Editing a nanobody against a DUF294 domain-containing protein

The target is a DUF294 domain-containing protein from Insolitispirillum peregrinum.

Target sequence: MSNRNPSLDGLMRNYGWAVHDFQRLANSVSLLVASLETFDDLVAPNFYTDVDTLVNLRPTSPAARRLLDEMSDEDRLTLRKLKKTRDDLMYRFFLDNKINADASAVPSAVLEKLGTAQREIDAGNAVLNRLYQALAAQV

Starting nanobody, numbered sequentially rather than by an antibody scheme: QVQLVESGGGLVQPGRSLRLSCAASGYTVEDYIMAWYRQAPGKQRELVASIDIFGRRKYADSVKGRFTISRDNGKNTVYLQMNSLKPEDTAVYYCNVWGYNYWGQGTQVTVSS

This is the structural model for those sequences.
Amino acid sequence: MSNRNPSLDGLMRNYGWAVHDFQRLANSVSLLVASLETFDDLVAPNFYTDVDTLVNLRPTSPAARRLLDEMSDEDRLTLRKLKKTRDDLMYRFFLDNKINADASAVPSAVLEKLGTAQREIDAGNAVLNRLYQALAAQV
Amino acid sequence: QVQLVESGGGLVQPGRSLRLSCAASGYTVEDYIMAWYRQAPGKQRELVASIDIFGRRKYADSVKGRFTISRDNGKNTVYLQMNSLKPEDTAVYYCNVWGYNYWGQGTQVTVSS
């Protein structure tokens, strides 16, 4: 019978969902910005630039500026945190926490670190949901 | 499987109308920016019309006032009503999710005397 570490499997599953939820956040940003673009600006979409524009609070288009203007200062700070959340999750998480395939246990501090990243991503998606509702009410 | 199937093309005389349909499966069309494109022989594919997640519609200057994009969320279908057709509208018409780079076969529209 295979003897897998259930704690490590749980960590990997939850890490996968965090990455998934961030990818959904990035797609939502691109769709909201594109909905505010002019026709000529829709001809050449750039999903990755739009995410970086917003998380750095440096709009590169009138549409991105309008989206930022719909946000509270608190909402902008929530999105700004996501740059570090993404970079830590994508490039540093397993190296910084010394997790490898042979780990017999996952320290509670690592689980909490992933939980914090997930909560930051959830807060970002909540900001985008509120922006969606605000823009839908203007139609 | 995610699919977009275009239909409704044909051969028509100038000044006539056609309505193109785009039936979606695997997408919920109201959650995306949906768009119609066209490609004439020897030319690049061009954006013709879009409908965003709020229902706002945008058009290329060459078709404004003649074409109308719409969607029926209950049928998960996007339409392009093409009125006052001109020979310059002759092309293969494609429906797609805006920003998505995989294309179906499209539907041929030919406007000829």
């Amino acid at each position: 019978m295979s003897n897998r570490n259930p704690s490590l499997d749980g960590l990997m599953r939850n890490y996968g969902w965090a990455v998934h939820d961030f990818q959904r956040l990035a797609n939502s940003v691109s769709l909201l910005v594109a909905s505010l673009e002019t026709f000529d600006d829709l001809v050449a979409p750039n999903f990755y630039t739009d995410v970086d524009t917003l998380v750095n609070l440096r709009p590169t288009s009138p549409a991105a500026r309008r989206l930022l203007d719909e946000m509270s200062d608190e909402d902008r700070l929530t999105l700004r945190k996501l740059k570090k959340t993404r970079d830590d999750l994508m490039y540093r998480f397993f190296l910084d926490n010394k997790i490898n395939a042979d780990a017999s246990a996952v320290p509670s501090a690592v689980l909490e670190k992933l939980g914090t990243a997930q909560r930051e991503i959830d807060a970002g998606n909540a900001v985008l949901n509120r922006l969606y509702q605000a823009l839908a009410a203007q139609v | 499987q995610v699919q977009l199937v275009e239909s409704g093309g044909g051969l028509v005389q100038p000044g006539r109308s056609l309505r193109l349909s785009c039936a979606a499966s695997g997408y919920t069309v109201e959650d995306y920016i949906m768009a119609w494109y066209r490609q004439a022989p020897g030319k690049q594919r061009e954006l013709v019309a879009s409908i965003d997640i709020f229902g706002r519609r945008k058009y290329a200057d060459s078709v404004k006032g003649r074409f109308t994009i719409s969607r029926d969320n209950g049928k998960n279908t996007v339409y392009l009503q093409m009125n006052s057709l001109k020979p310059e509208d002759t092309a293969v018409y494609y429906c797609n999710v805006w920003g998505y780079n995989y294309w179906g076969q499209g539907t041929q529209v030919t406007v000829s005397s």

All structures and binding effects here come from computation, not measurement.

What does D31->N do in the binder's CDR1?

Result: The edit is predicted to be tolerated, with no real gain, so the starting design remains the running best. Both side chains only graze target L31, which suggests that the charge matters little here. Elsewhere, binder R56 picks up contacts with target L135 and V139, to no evident benefit.

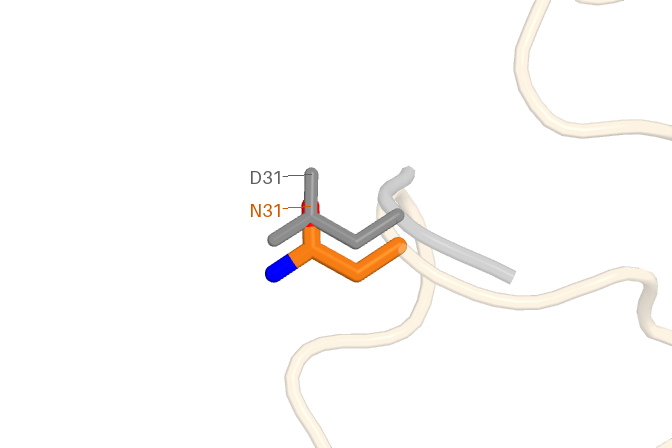
D31->N, with no target residue near enough to draw; close-ups show old side chains in gray, new ones in orange and target residues in blue. Only one of the repeated predictions is pictured each time, with dashes for its possible hydrogen bonds; only those that persist from model to model count as bonds in the text.

How does R56->K fare in CDR2?

Result: It is predicted to boost binding, and this variant becomes the running best. The arginine sat near target R66, positive charge against positive charge. Lysine is also positive, but it loses that close approach and lightly touches target S35. Binder K58 also gains hydrogen bonds to the backbone of target A34 and E37. Eased repulsion and better anchoring may both contribute.

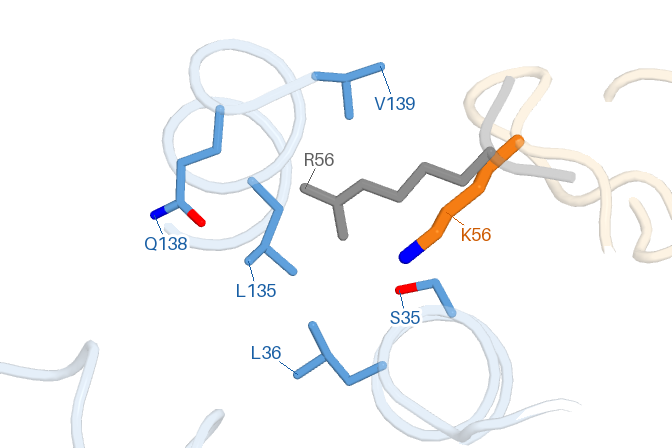
R56->K with target S35, L135, Q138 and V139.

What happens with I33->Y in CDR1 and S50->Y in CDR2 together?

Result: The pair is predicted to be severely damaging and is dropped. Binder I33 rested against target L31 and A34, while S50 just reached target L42. With the tyrosines, the binder cannot be placed reliably. The large rings may crowd this surface, though neither can be blamed alone.

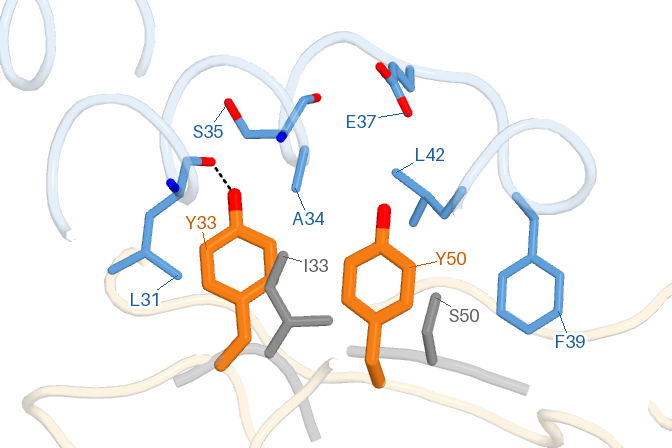
I33->Y and S50->Y with target L31, A34, F39 and L42.

What about T28->N in CDR1?

Result: Predicted binding is essentially unchanged, and the edit is not kept. Neither side chain makes lasting contact with the target, so this exchange of small polar residues has little to act on.

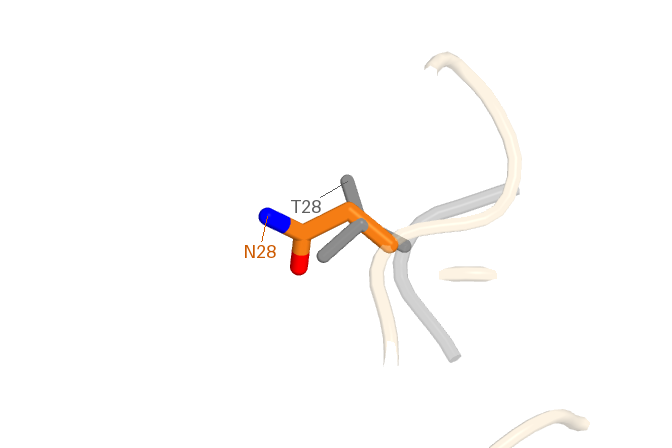
T28->N, with no target residue close enough to show.

What is the effect of Y59->T in CDR2?

Result: This edit is predicted to be tolerated, leaving the running best in place. Threonine skims target F39 as tyrosine did, so the ring appears dispensable. Neighboring binder K58 trades its hydrogen bonds to target A34 and E37 for packing against target L42.

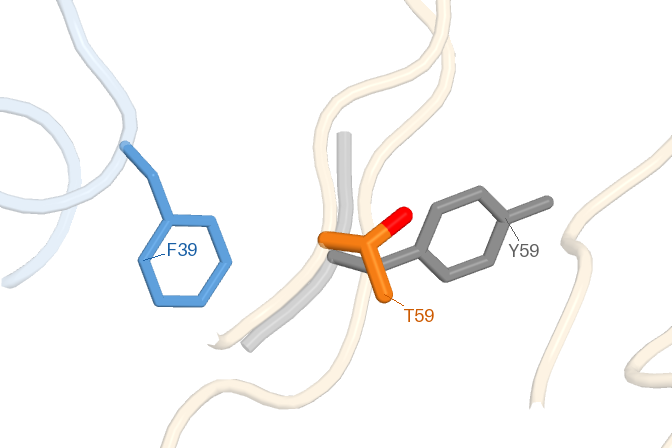
Y59->T beside target F39.

How does the binder respond to I53->P with F54->L in CDR2?

Result: These edits are predicted to diminish binding sharply, and both are discarded. Binder I53 lay against target L31 and Y132. F54 nestled among target L32, S35, Y132, L135, A136 and V139, a mostly nonpolar helical patch. The variant has no dependable bound arrangement. Proline could distort the loop and leucine could underfill the patch, but their effects cannot be separated.

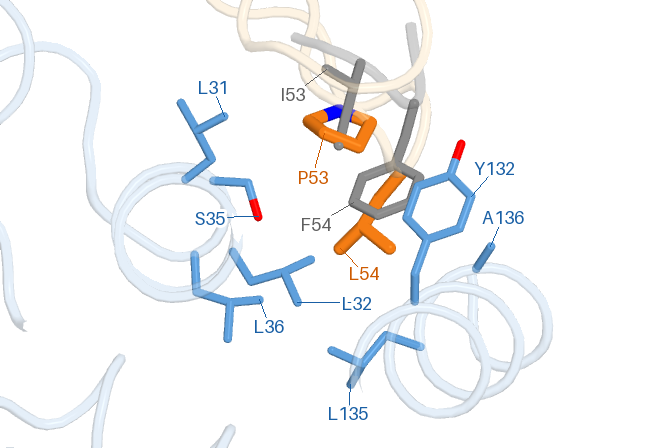
I53->P and F54->L with target L31, L32, Y132, L135 and A136.

And Y32->L in CDR1 combined with Y59->W in CDR2?

Result: The combination is predicted to be tolerated but no better, and is not carried forward. Leucine gives up the faint contact of binder Y32 with target L31, and tryptophan still only brushes target F39. Binder K58 gains packing on target L42 and loses its hydrogen bond to A34. Both edited positions seem peripheral.

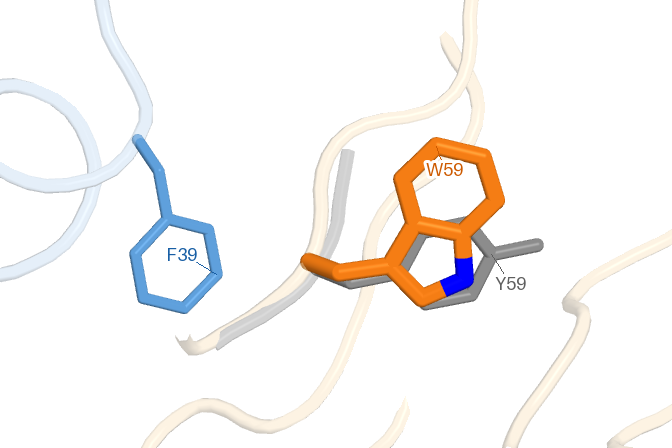
Y59->W beside target F39.

What follows from Y32->A in CDR1 plus F54->K in CDR2?

Result: A large loss of binding is predicted, so the running best stands. No trustworthy placement emerges for the variant. Binder Y32 hardly met target L31, whereas F54 was surrounded by residues such as target Y132, L135 and V139. A charged lysine in that greasy patch is the likelier cause, although it was not tried alone.

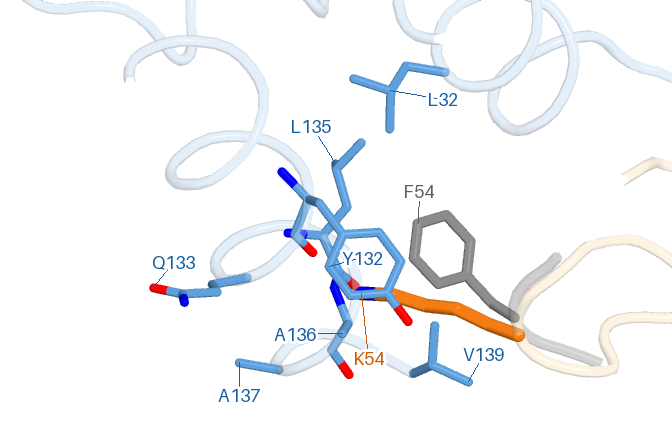
F54->K, with the variant laid onto the earlier design's pose, among target L32, Y132, L135, A136 and V139.

What does S50->A do in CDR2?

Result: The edit is predicted to be advantageous and joins K56 in the running best. Alanine, like serine, makes only glancing contact with target L42, while packing on target L32 passes from binder F54 to I53. Removing a hydroxyl beside a leucine may suit the nonpolar surroundings, though the contacts show little to explain the gain.

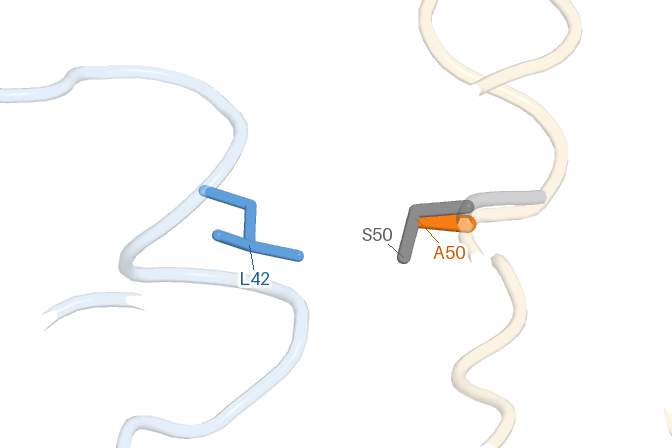
S50->A beside target L42.

How do A50->S and D52->N perform together in CDR2?

Result: Together they are predicted to diminish binding, and neither is kept. Serine lightly touches target F39 as well as L42. Asparagine retains the aspartate's packing on target S35 and adds a hydrogen bond to its backbone. However, binder K58 loses its own bond to that backbone, and I53 loses target L32. Returning to serine undoes the previous gain, so the asparagine need not be responsible.

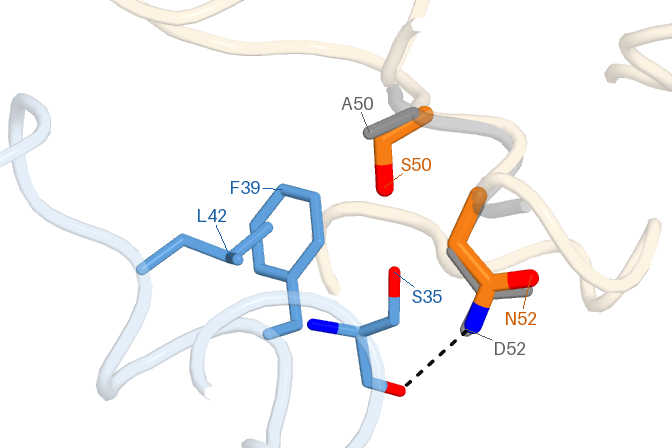
A50->S and D52->N with target S35, F39 and L42.

What comes of F54->Y in CDR2?

Result: This single edit is predicted to be highly damaging and is set aside. Phenylalanine packed against target S35, Y132, L135, A136 and V139, but with tyrosine the model finds no convincing complex. The only difference is a hydroxyl, which suggests that the patch lacks either room or a hydrogen-bonding partner for it.

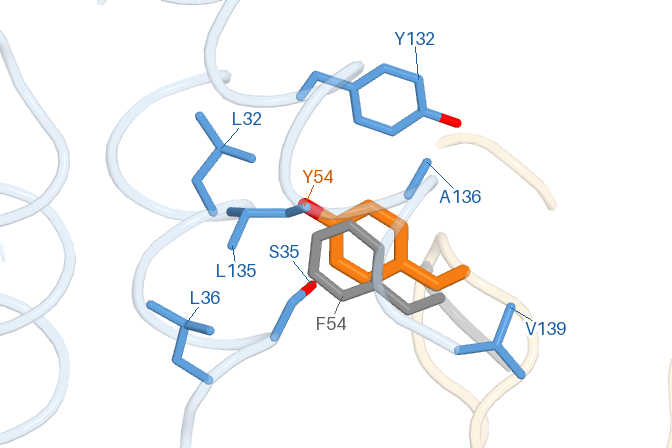
F54->Y among target S35, Y132, L135, A136 and V139.

What about I33->M in CDR1 with R57->P in CDR2?

Result: The pair is predicted to boost binding, and both edits enter the running best. Isoleucine contacted target L31 and A34; the longer, flexible methionine keeps A34 and reaches L42 instead. Binder position 57 has no steady contact before or after. Target L32 passes back from binder I53 to F54, and K58 loses its hydrogen bond to target E37. Better nonpolar fit from methionine or a stiffer loop from proline could each explain the gain.

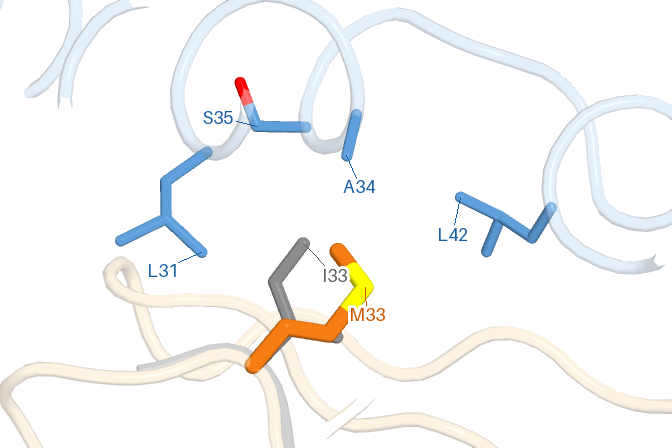
I33->M with target L31, A34, S35 and L42.

What happens when K58->N accompanies Y59->H in CDR2?

Result: The variant is predicted to diminish binding and is not adopted. Asparagine still lies against target F39 and L42 but lacks the lysine's hydrogen bond to the backbone of target S35. Histidine grazes target F39 much as tyrosine did. Since position 59 accepted other replacements, the shorter reach at 58 is the more plausible cause.

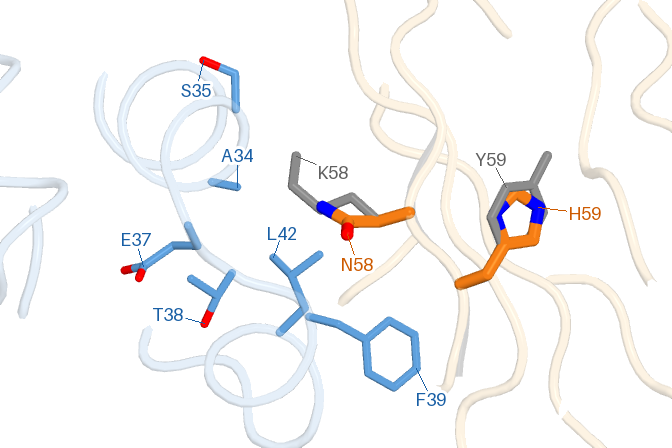
K58->N and Y59->H with target S35, F39 and L42.

How does A50->G fare in CDR2?

Result: It is predicted to be damaging, so alanine stays. Glycine loses the light touch on target L42, and binder M33 no longer packs on target A34. Alanine's methyl group may fill a small space and support nearby packing, without the polarity of serine.

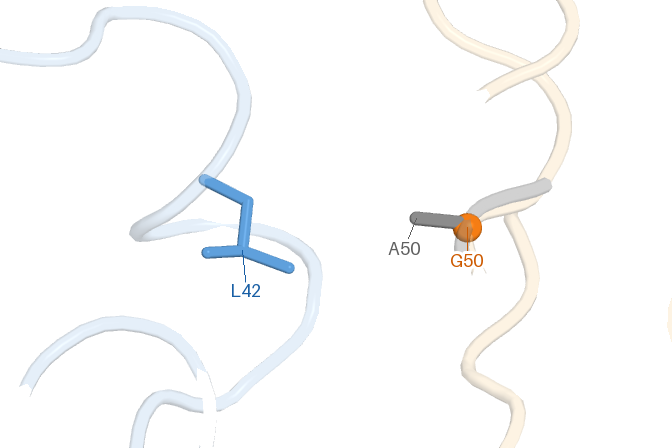
A50->G beside target L42.

What is the effect of D52->Q in CDR2?

Result: The edit is predicted to diminish binding greatly and is left out. Glutamine packs on target S35 just as aspartate did, so the contacts do not account for the drop. Its extra length or missing charge might unsettle the loop carrying binder I53 and F54.

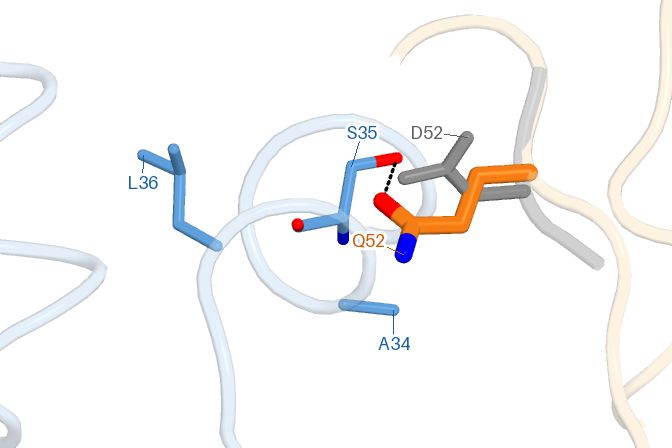
D52->Q with target A34, S35 and L36.

The best design overall carries I33->M, S50->A, R56->K and R57->P. It is predicted to bind far better than the start, with moderate confidence in the modelled interface.

Final sequence: QVQLVESGGGLVQPGRSLRLSCAASGYTVEDYMMAWYRQAPGKQRELVAAIDIFGKPKYADSVKGRFTISRDNGKNTVYLQMNSLKPEDTAVYYCNVWGYNYWGQGTQVTVSS

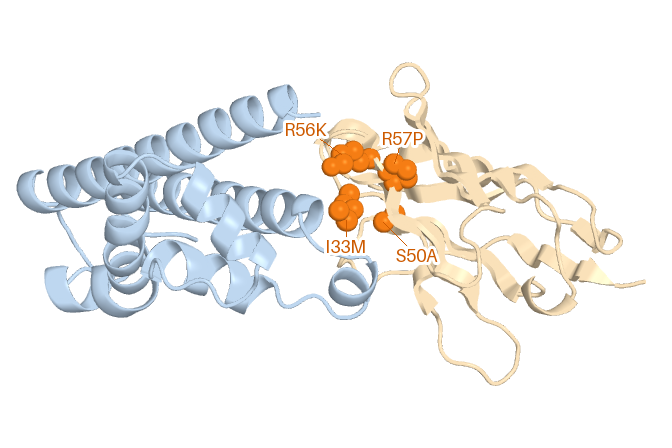
The whole final complex, with the target in pale blue, the binder in pale orange and side chains that differ from the start as orange spheres.

What does this target want from a binder?

The predictions favor nonpolar packing on two neighboring patches. On the first, binder F54 meets target L32, S35, Y132, L135, A136 and V139, flanked by I53 on target L31 and Y132 and by K56 on V139. On the second, binder M33, L47, A60 and W98 together cover target A34, F39, L42, V43, P45 and F47, and W98 hydrogen-bonds to the backbone of L42. L47, A60 and W98 were never edited, so their role rests on modelled contacts alone.

Around these, the predictions favor alanine at binder position 50, aspartate at 52, lysine over arginine at 56, and a lysine at 58 that reaches the backbone of target S35. M33 and P57 are supported only as a pair. Binder positions 28, 31, 32 and 59 appear to offer some freedom but little gain. The predictions argue against polar additions at 54, glutamine at 52, glycine or serine at 50, and tyrosines at 33 and 50 together.